The target is NADH-dependent butanol dehydrogenase A, a bacterial enzyme; the chain here may be only one domain of it. The binder is a 113-residue nanobody, a single antibody domain that makes its contacts mostly through three loops, CDR1 to CDR3. Numbering is sequential along each chain.

Target sequence: MAHNNSCGVGRSQDWTSHDIEHELSALYDVAHGAGLAVTMPAVFKYVMKHNIMRFAQVAVRVWGCSMDFENPEITALEGINAFRNFLISIGMPSNFAELGAKEEDIPTLVQNLCYGNGRDGKIGGFVSLTKSDCEEIYKMMV

Starting nanobody: QVQLVESGGGLVQPGRSLRLSCAASGYTIRHRVMAWYRQAPGKQRELVASIDSKDRTVYADSVKGRFTISRDNGKNTVYLQMNSLKPEDTAVYYCNVFFRNYWGQGTQVTVSS

This is the structural model for those sequences.
Amino acid sequence: MAHNNSCGVGRSQDWTSHDIEHELSALYDVAHGAGLAVTMPAVFKYVMKHNIMRFAQVAVRVWGCSMDFENPEITALEGINAFRNFLISIGMPSNFAELGAKEEDIPTLVQNLCYGNGRDGKIGGFVSLTKSDCEEIYKMMV
Amino acid sequence: QVQLVESGGGLVQPGRSLRLSCAASGYTIRHRVMAWYRQAPGKQRELVASIDSKDRTVYADSVKGRFTISRDNGKNTVYLQMNSLKPEDTAVYYCNVFFRNYWGQGTQVTVSS
């Protein structure tokens, strides 16, 4: 099955952002692109410490950030911020409220995400995320 | 509705300390990524520090080792402890929810003799 390359984080992209977004589209009937604009920056921030150099390289190559070889964490974060600012500048939503999503629905979103489609309470290939991780990621978007 | 109110700025001599506070109302910070930015006259606003829901922190090189971001979820407040202040730290400091477009009025920090 074809795999979308969201934001250029490696060729075997982690489908985590798409899976997390799918539940928003399912519950709120939001457009896929609008939902991804909210989920991708949150997922990237949550997982960036698992491969700081990959996120820092995207920041340099895609967003024109300066590489800080002694503190690449700041480069990685600047890249995520640049991505988010770009999305806002083209009129994309940046949070739950702008999608019509509600914090009170997070338990439902997490249940469907983590246990739907035969899953066993974890998602992700780049970084394996538990139910608790997914809850935290959704809560970042509120 | 949602407000972020920065406080604690002032005029201080080089080498001194200040503690900035960012009190949030109408919005709970517990699970959010919080950040401090600063903007000096004639310069772009720059990210100074961030802290996430797991208390993982990131600092700009120019402040690493001198500044400490922290949060008190019970008080719904984020702090920036600024030690060993230098004239180049002079700026308006803003706190921000990293994934929201909310900015307060900021608090002025001036470091000069």
């Amino acid at each position: 099955m074809a795999h979308n390359n969201s934001c250029g984080v490696g060729r075997s992209q982690d489908w985590t952002s798409h899976d997390i977004e799918h539940e928003l589209s399912a519950l709120y009937d939001v457009a896929h692109g609008a939902g991804l604009a909210v989920t991708m920056p949150a997922v990237f921030k949550y997982v960036m410490k698992h491969n700081i150099m990959r996120f820092a390289q995207v920041a340099v190559r895609v967003w024109g950030c300066s590489m800080d070889f002694e503190n690449p964490e700041i480069t990685a974060l600047e890249g995520i911020n640049a991505f988010r600012n770009f999305l806002i500048s083209i009129g994309m939503p940046s949070n739950f409220a702008e999608l019509g999503a509600k914090e009170e629905d997070i338990p439902t979103l997490v249940q469907n995400l983590c246990y739907g489609n035969g899953r066993d309470g974890k998602i992700g290939g780049f970084v394996s995320l538990t139910k608790s991780d997914c809850e935290e990621i959704y809560k970042m978007m509120v | 509705q949602v407000q972020l109110v920065e406080s604690g700025g002032g005029l201080v001599q080089p080498g001194r300390s200040l503690r900035l506070s960012c009190a949030a109302s109408g919005y709970t910070i517990r699970h959010r990524v919080m950040a401090w930015y600063r903007q000096a006259p004639g310069k772009q606003r720059e990210l100074v520090a961030s802290i996430d829901s797991k208390d993982r922190t990131v600092y700009a090189d120019s402040v690493k080792g001198r500044f400490t971001i922290s949060r008190d979820n019970g008080k719904n407040t984020v702090y920036l402890q600024m030690n060993s202040l230098k004239p180049e730290d002079t700026a308006v400091y803003y706190c921000n929810v990293f994934f929201r477009n909310y900015w307060g009025q900021g608090t002025q920090v001036t470091v000069s003799s």

In its modelled pose, the starting design lays all three loops across a mostly helical surface. From CDR3, F99 reaches a pocket lined by the target's P41, A42, K45, R84 and M140, while its neighbour F98 packs against L77 and N81. CDR2 covers the stretch around K45, K49, E73 and I74: D52 forms a salt bridge with K45, and V58 sits on E73, I74 and L77. CDR1 works near the target's C-terminal end, where H31 hydrogen-bonds to E136 and R32 pairs with E103.

Both the structures and the outcomes below are computed, not measured: a variant's binding label comes from how good its interface looks in a predicted structure. Each variant starts from the best design so far, which I call the reference.

## Variant 1: F99L

The substitution is F99L in CDR3, and it ranks far lower than the starting design, which stays the reference. F99 packs on the target's P41, A42, K45, R84 and M140. With leucine there, the prediction no longer settles on a pose that can be trusted, so there are no new contacts to read. Leucine is still greasy but is smaller and lacks the aromatic ring, so it probably fills this pocket less well.

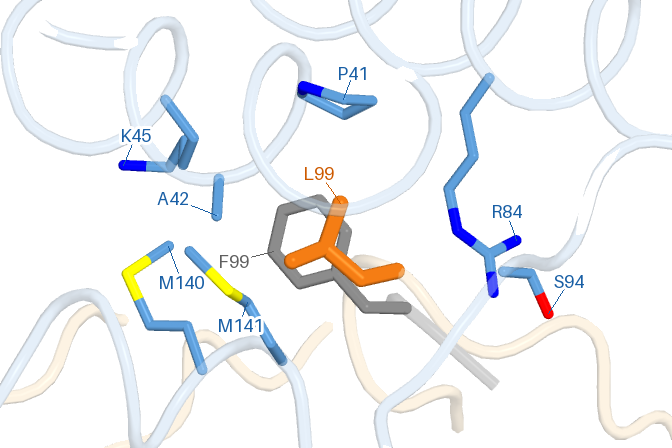
Close-up of F99L, with the old side chain in gray, the new one in orange and the target's P41, A42, K45, R84, S94, M140 and M141 in blue. Only one of the repeated predictions is pictured each time, with dashes for its possible hydrogen bonds; the text follows the consensus of the predictions, so the two can differ.

## Variant 2: R32Q

R32Q, in CDR1, ranks higher than the starting design and becomes the new reference. The arginine makes a salt bridge with the target's E103, hydrogen-bonds to the backbone of K139 and packs on V142. Glutamine gives up the salt bridge and the V142 contact, keeps the bond to the K139 backbone, and packs on M140 instead. Elsewhere, V33 now also touches M140, and the binder's K64 gains a hydrogen bond to N71. Losing a salt bridge would not normally look like progress; perhaps an uncharged side chain suits the spot beside M140 better, but the contacts don't settle it.

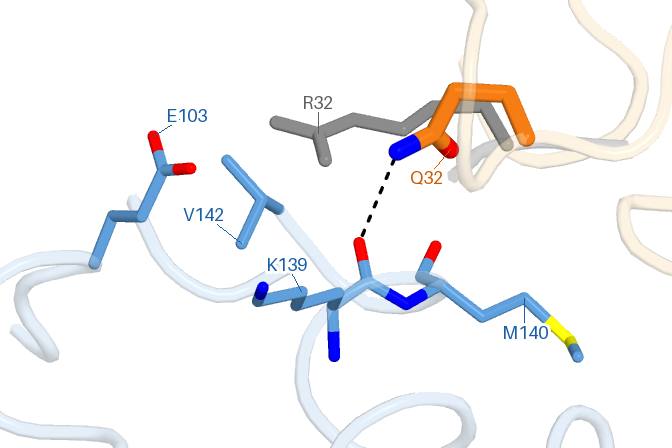
Close-up of R32Q, with the target's E103, K139, M140 and V142 drawn.

## Variant 3: H31Y

Next door in CDR1, H31Y ranks lower than the reference, though not drastically, and is dropped. H31 hydrogen-bonds to the target's E136 and packs on K139. Tyrosine keeps the K139 packing but shows no bond to E136. There are small shifts elsewhere too: F99 picks up I80, while V33 loses M140. The missing polar contact with an acidic residue is the likeliest reason for the drop.

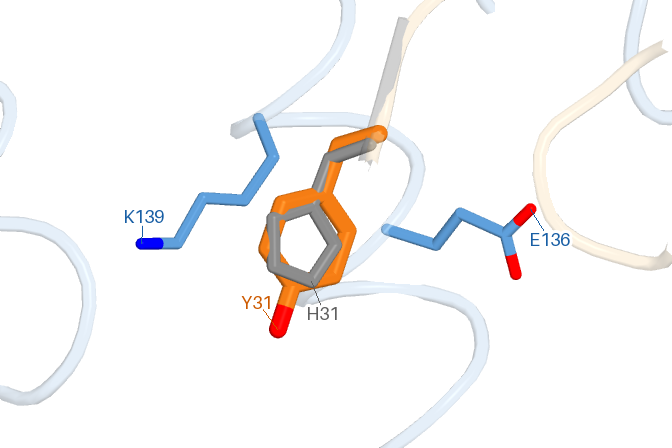
Close-up of H31Y, with the target's E136 and K139 drawn.

## Variant 4: S50I

S50I, at the start of CDR2, is expected to hurt badly, so the R32Q design remains the reference. S50 does little visible work, only grazing the target's L77. Isoleucine might seem a natural partner for a leucine, yet the model finds no reliable pose with it. Since the serine is small and sits close to the target, the added bulk may simply not fit.

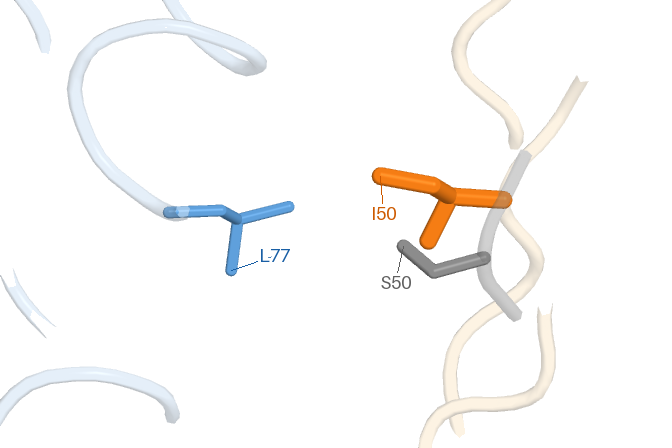
Close-up of S50I, with the target's L77 drawn.

## Variant 5: F98L

With F98L, in CDR3, the design falls far down the ranking, and the reference is unchanged. F98 packs on the target's L77 and N81. Leucine could in principle still touch both, but the predicted complex loses its definition. As the swap stays hydrophobic, the loss of the flat aromatic ring is the plainest suspect.

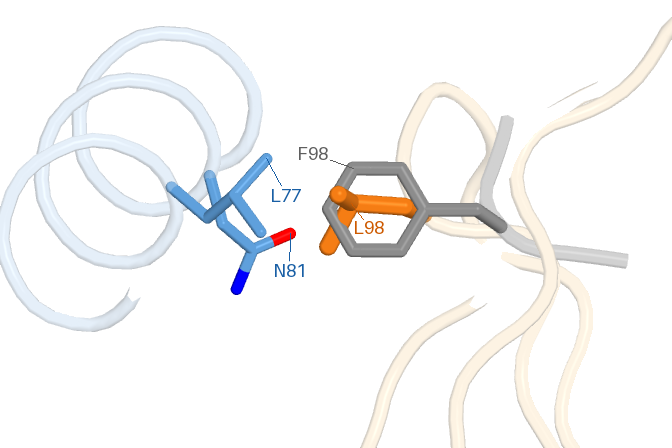
Close-up of F98L, with the target's L77 and N81 drawn.

## Variant 6: S50R

S50R puts a long, charged side chain where S50I put a greasy one, and it too ranks far lower; the reference holds. The serine's light contact with the target's L77 gives way to no dependable arrangement at all. Arginine and isoleucine differ in polarity but are both much larger than serine, which fits the idea that space is tight here.

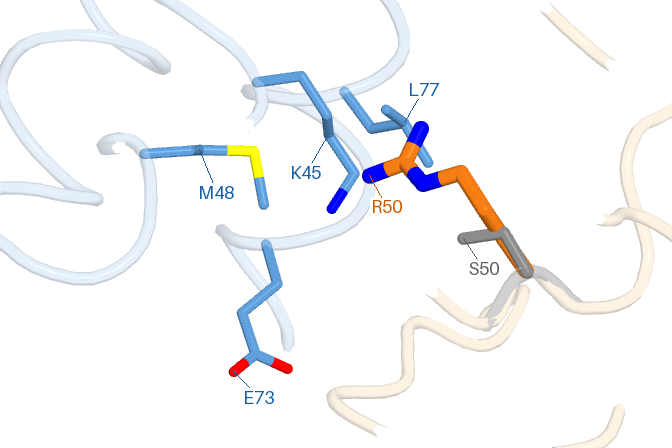
Close-up of S50R, with the variant laid onto the earlier design's pose and the target's K45, M48, E73 and L77 drawn.

## Variant 7: F98V

F98V is predicted to be strongly harmful, and the reference carries on as it was. The phenylalanine's packing on the target's L77 and N81 is not replaced by anything the model can place with confidence. Valine is smaller still than leucine and has no ring, so it probably leaves much of that contact unfilled.

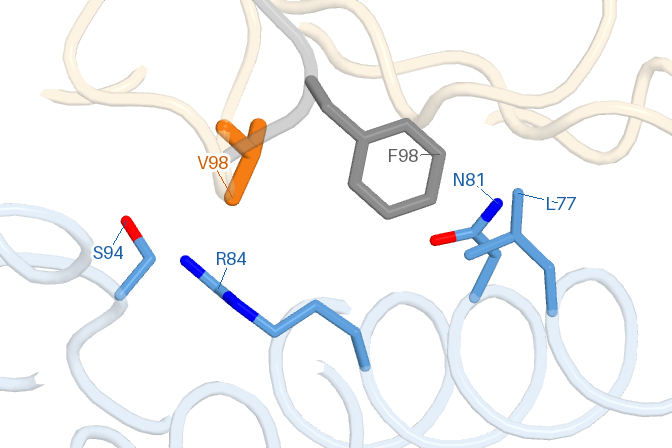
Close-up of F98V, with the target's L77, N81, R84 and S94 drawn.

## Variant 8: R56K

R56K, in CDR2, keeps the positive charge but ranks far below the reference, so it is not carried forward. R56 hydrogen-bonds to the backbone of the target's Y46 and packs on K49. With lysine, no trustworthy pose emerges. Charge alone evidently isn't enough; lysine lacks arginine's broad, flat end group, which may matter for packing on K49.

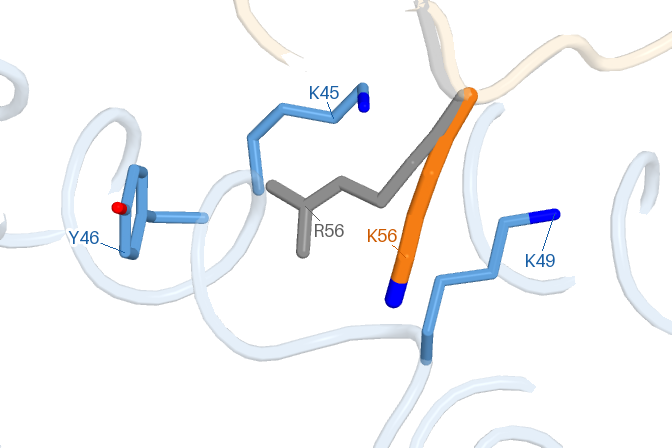
Close-up of R56K, with the variant laid onto the earlier design's pose and the target's K45, Y46 and K49 drawn.

## Variant 9: F99Q

F99Q sends the ranking down by a large margin, leaving the reference in place. In the reference, F99 packs on the target's P41, A42, K45, R84 and M140, and its own backbone hydrogen-bonds to R84. Glutamine leaves the prediction without a clear binding mode. A polar side chain is likely a poor substitute for an aromatic one in a pocket held largely by packing.

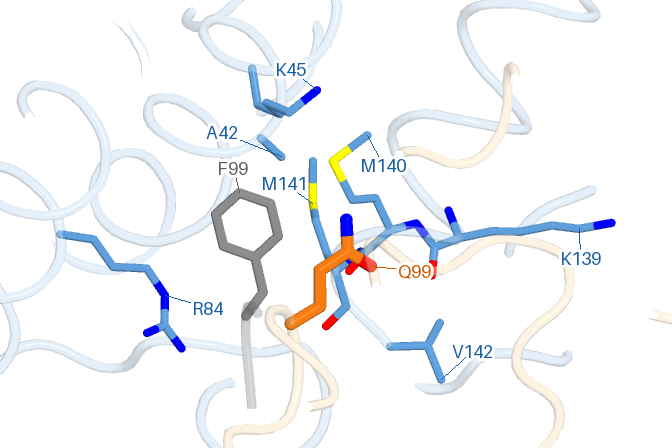
Close-up of F99Q, with the variant laid onto the earlier design's pose and the target's A42, K45, R84, K139, M140, M141 and V142 drawn.

## Variant 10: F98Y

F98Y keeps the ring and adds one hydroxyl, yet it also ranks far lower, and the reference stands. The packing on the target's L77 and N81 is again replaced by an ill-defined pose. So a ring by itself does not satisfy this position; the extra polar group may be unwelcome next to L77.

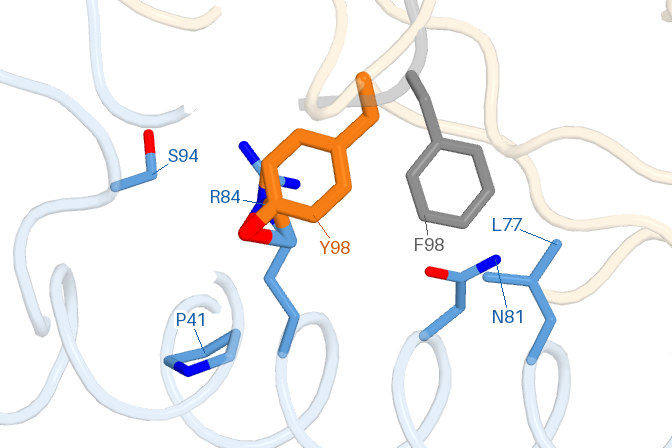
Close-up of F98Y, with the target's P41, L77, N81, R84 and S94 drawn.

## Variant 11: F99W

F99W is expected to hurt severely, and the reference does not change. Tryptophan is aromatic and greasy, like the phenylalanine it replaces, but the model cannot seat it reliably among the target's P41, A42, K45, R84 and M140. Its larger ring system is probably too big for the pocket.

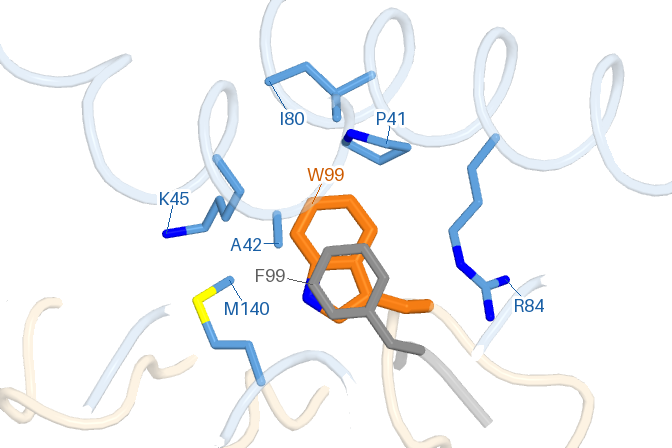
Close-up of F99W, with the target's P41, A42, K45, I80, R84 and M140 drawn.

## Variant 12: Q32W

Q32W revisits the CDR1 position changed in variant 2, and it ranks far lower, so Q32 stays. That glutamine hydrogen-bonds to the backbone of the target's K139 and packs on M140. Tryptophan might be imagined to pack on the methionine, but no convincing pose appears. It is much bulkier and less able to replace the glutamine's polar contact.

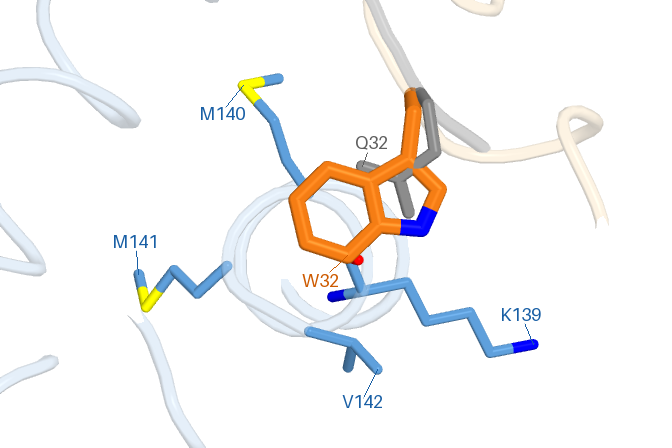
Close-up of Q32W, with the variant laid onto the earlier design's pose and the target's K139, M140, M141 and V142 drawn.

## Variant 13: V33I

V33I adds a single carbon in CDR1, and the predicted effect is still a large loss; the reference is kept. V33 packs on the target's K45 and M140. Isoleucine has the same greasy character, so the slight extra size is the only obvious culprit, and that is thin evidence for so big a drop.

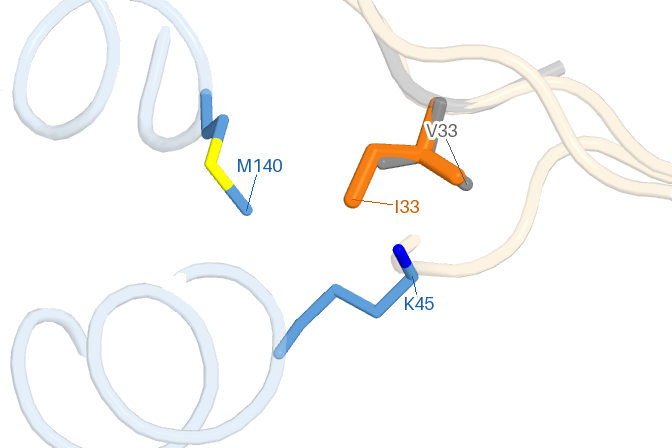
Close-up of V33I, with the target's K45 and M140 drawn.

## Variant 14: R56Y

R56Y, back in CDR2, ranks higher than the reference and replaces it. The arginine's hydrogen bond to the backbone of the target's Y46 disappears, while the packing on K49 remains, now made by tyrosine. Nearby, the binder's K54 comes to pack on E136. A flat aromatic ring can lie well against a lysine's carbon chain, which may make up for the lost bond.

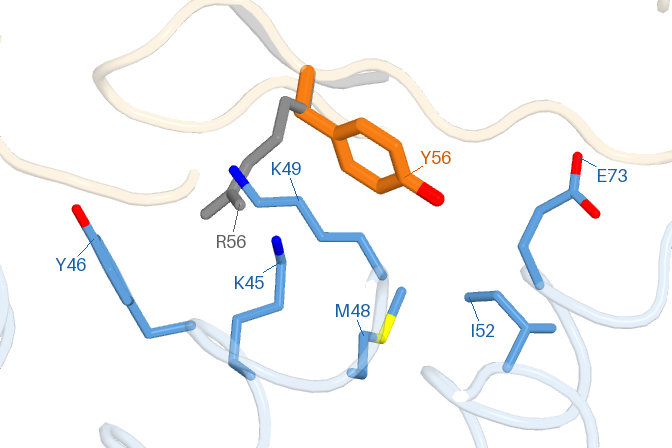
Close-up of R56Y, with the target's K45, Y46, M48, K49, I52 and E73 drawn.

## Variant 15: F98L

F98L returns, this time alongside Y56, and again ranks far lower, so the R56Y design remains the reference. F98 still packs on the target's L77 and N81, and leucine still yields no confident placement. The new CDR2 residue does not rescue it, which supports the need for an aromatic ring here.

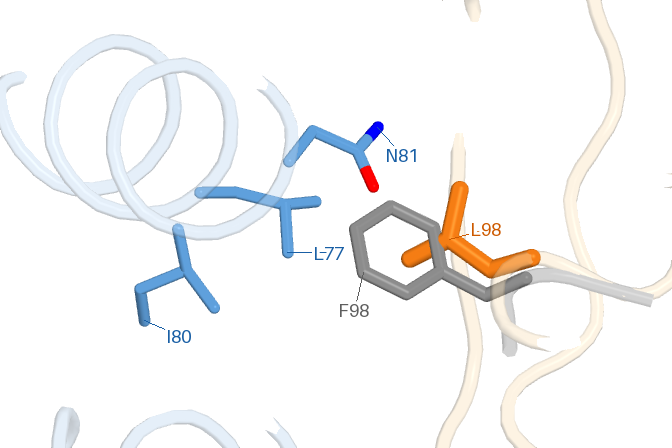
Close-up of F98L in the newer reference, with the target's L77, I80 and N81 drawn.

## Where it ends up, and what this target wants

The best design overall is the one from variant 14, carrying R32Q and R56Y. It is predicted to rank far above the start, with moderate confidence in its interface.

Final nanobody: QVQLVESGGGLVQPGRSLRLSCAASGYTIRHQVMAWYRQAPGKQRELVASIDSKDYTVYADSVKGRFTISRDNGKNTVYLQMNSLKPEDTAVYYCNVFFRNYWGQGTQVTVSS

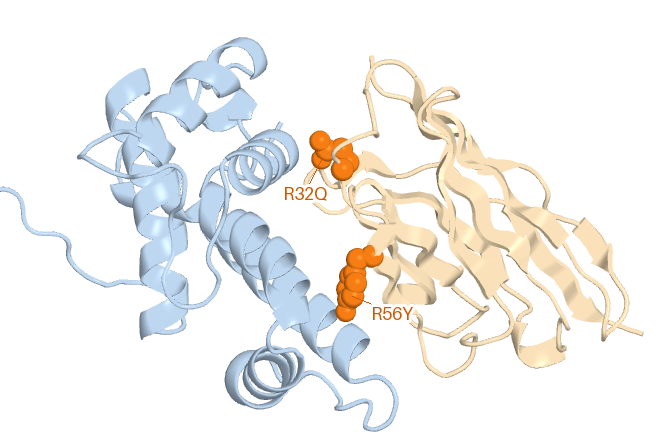
The whole final complex, with the target in pale blue, the binder in pale orange, and the side chains that differ from the start as orange spheres.

The predictions favor a binder anchored by two phenylalanines in CDR3. F99 fills the pocket around the target's P41, K45, R84 and M140, and smaller, polar and larger replacements all fail there. F98 covers L77 and N81, where leucine, valine and even tyrosine fail. Keep both as they are.

Around them, the fit looks tight. Position 50 favors a small serine over isoleucine or arginine, and position 33 favors valine over isoleucine. Avoid adding bulk at either.

At the CDR1 edge, position 32 favors an uncharged polar side chain that reaches the K139 backbone: glutamine outranks arginine, and tryptophan does badly. H31 is worth keeping for its bond to E136. In CDR2, position 56 favors a flat side chain against K49, with tyrosine ahead of arginine and lysine far behind.

Other contacts were never tested by substitution, so their value is only suggested: D52 with K45, S53 with E136, V58 on the E73, I74 and L77 patch, and K64 with N71 and E73. One possible weak spot is the binder's D61, which hydrogen-bonds to N71 but sits near the like-charged D68 and E70.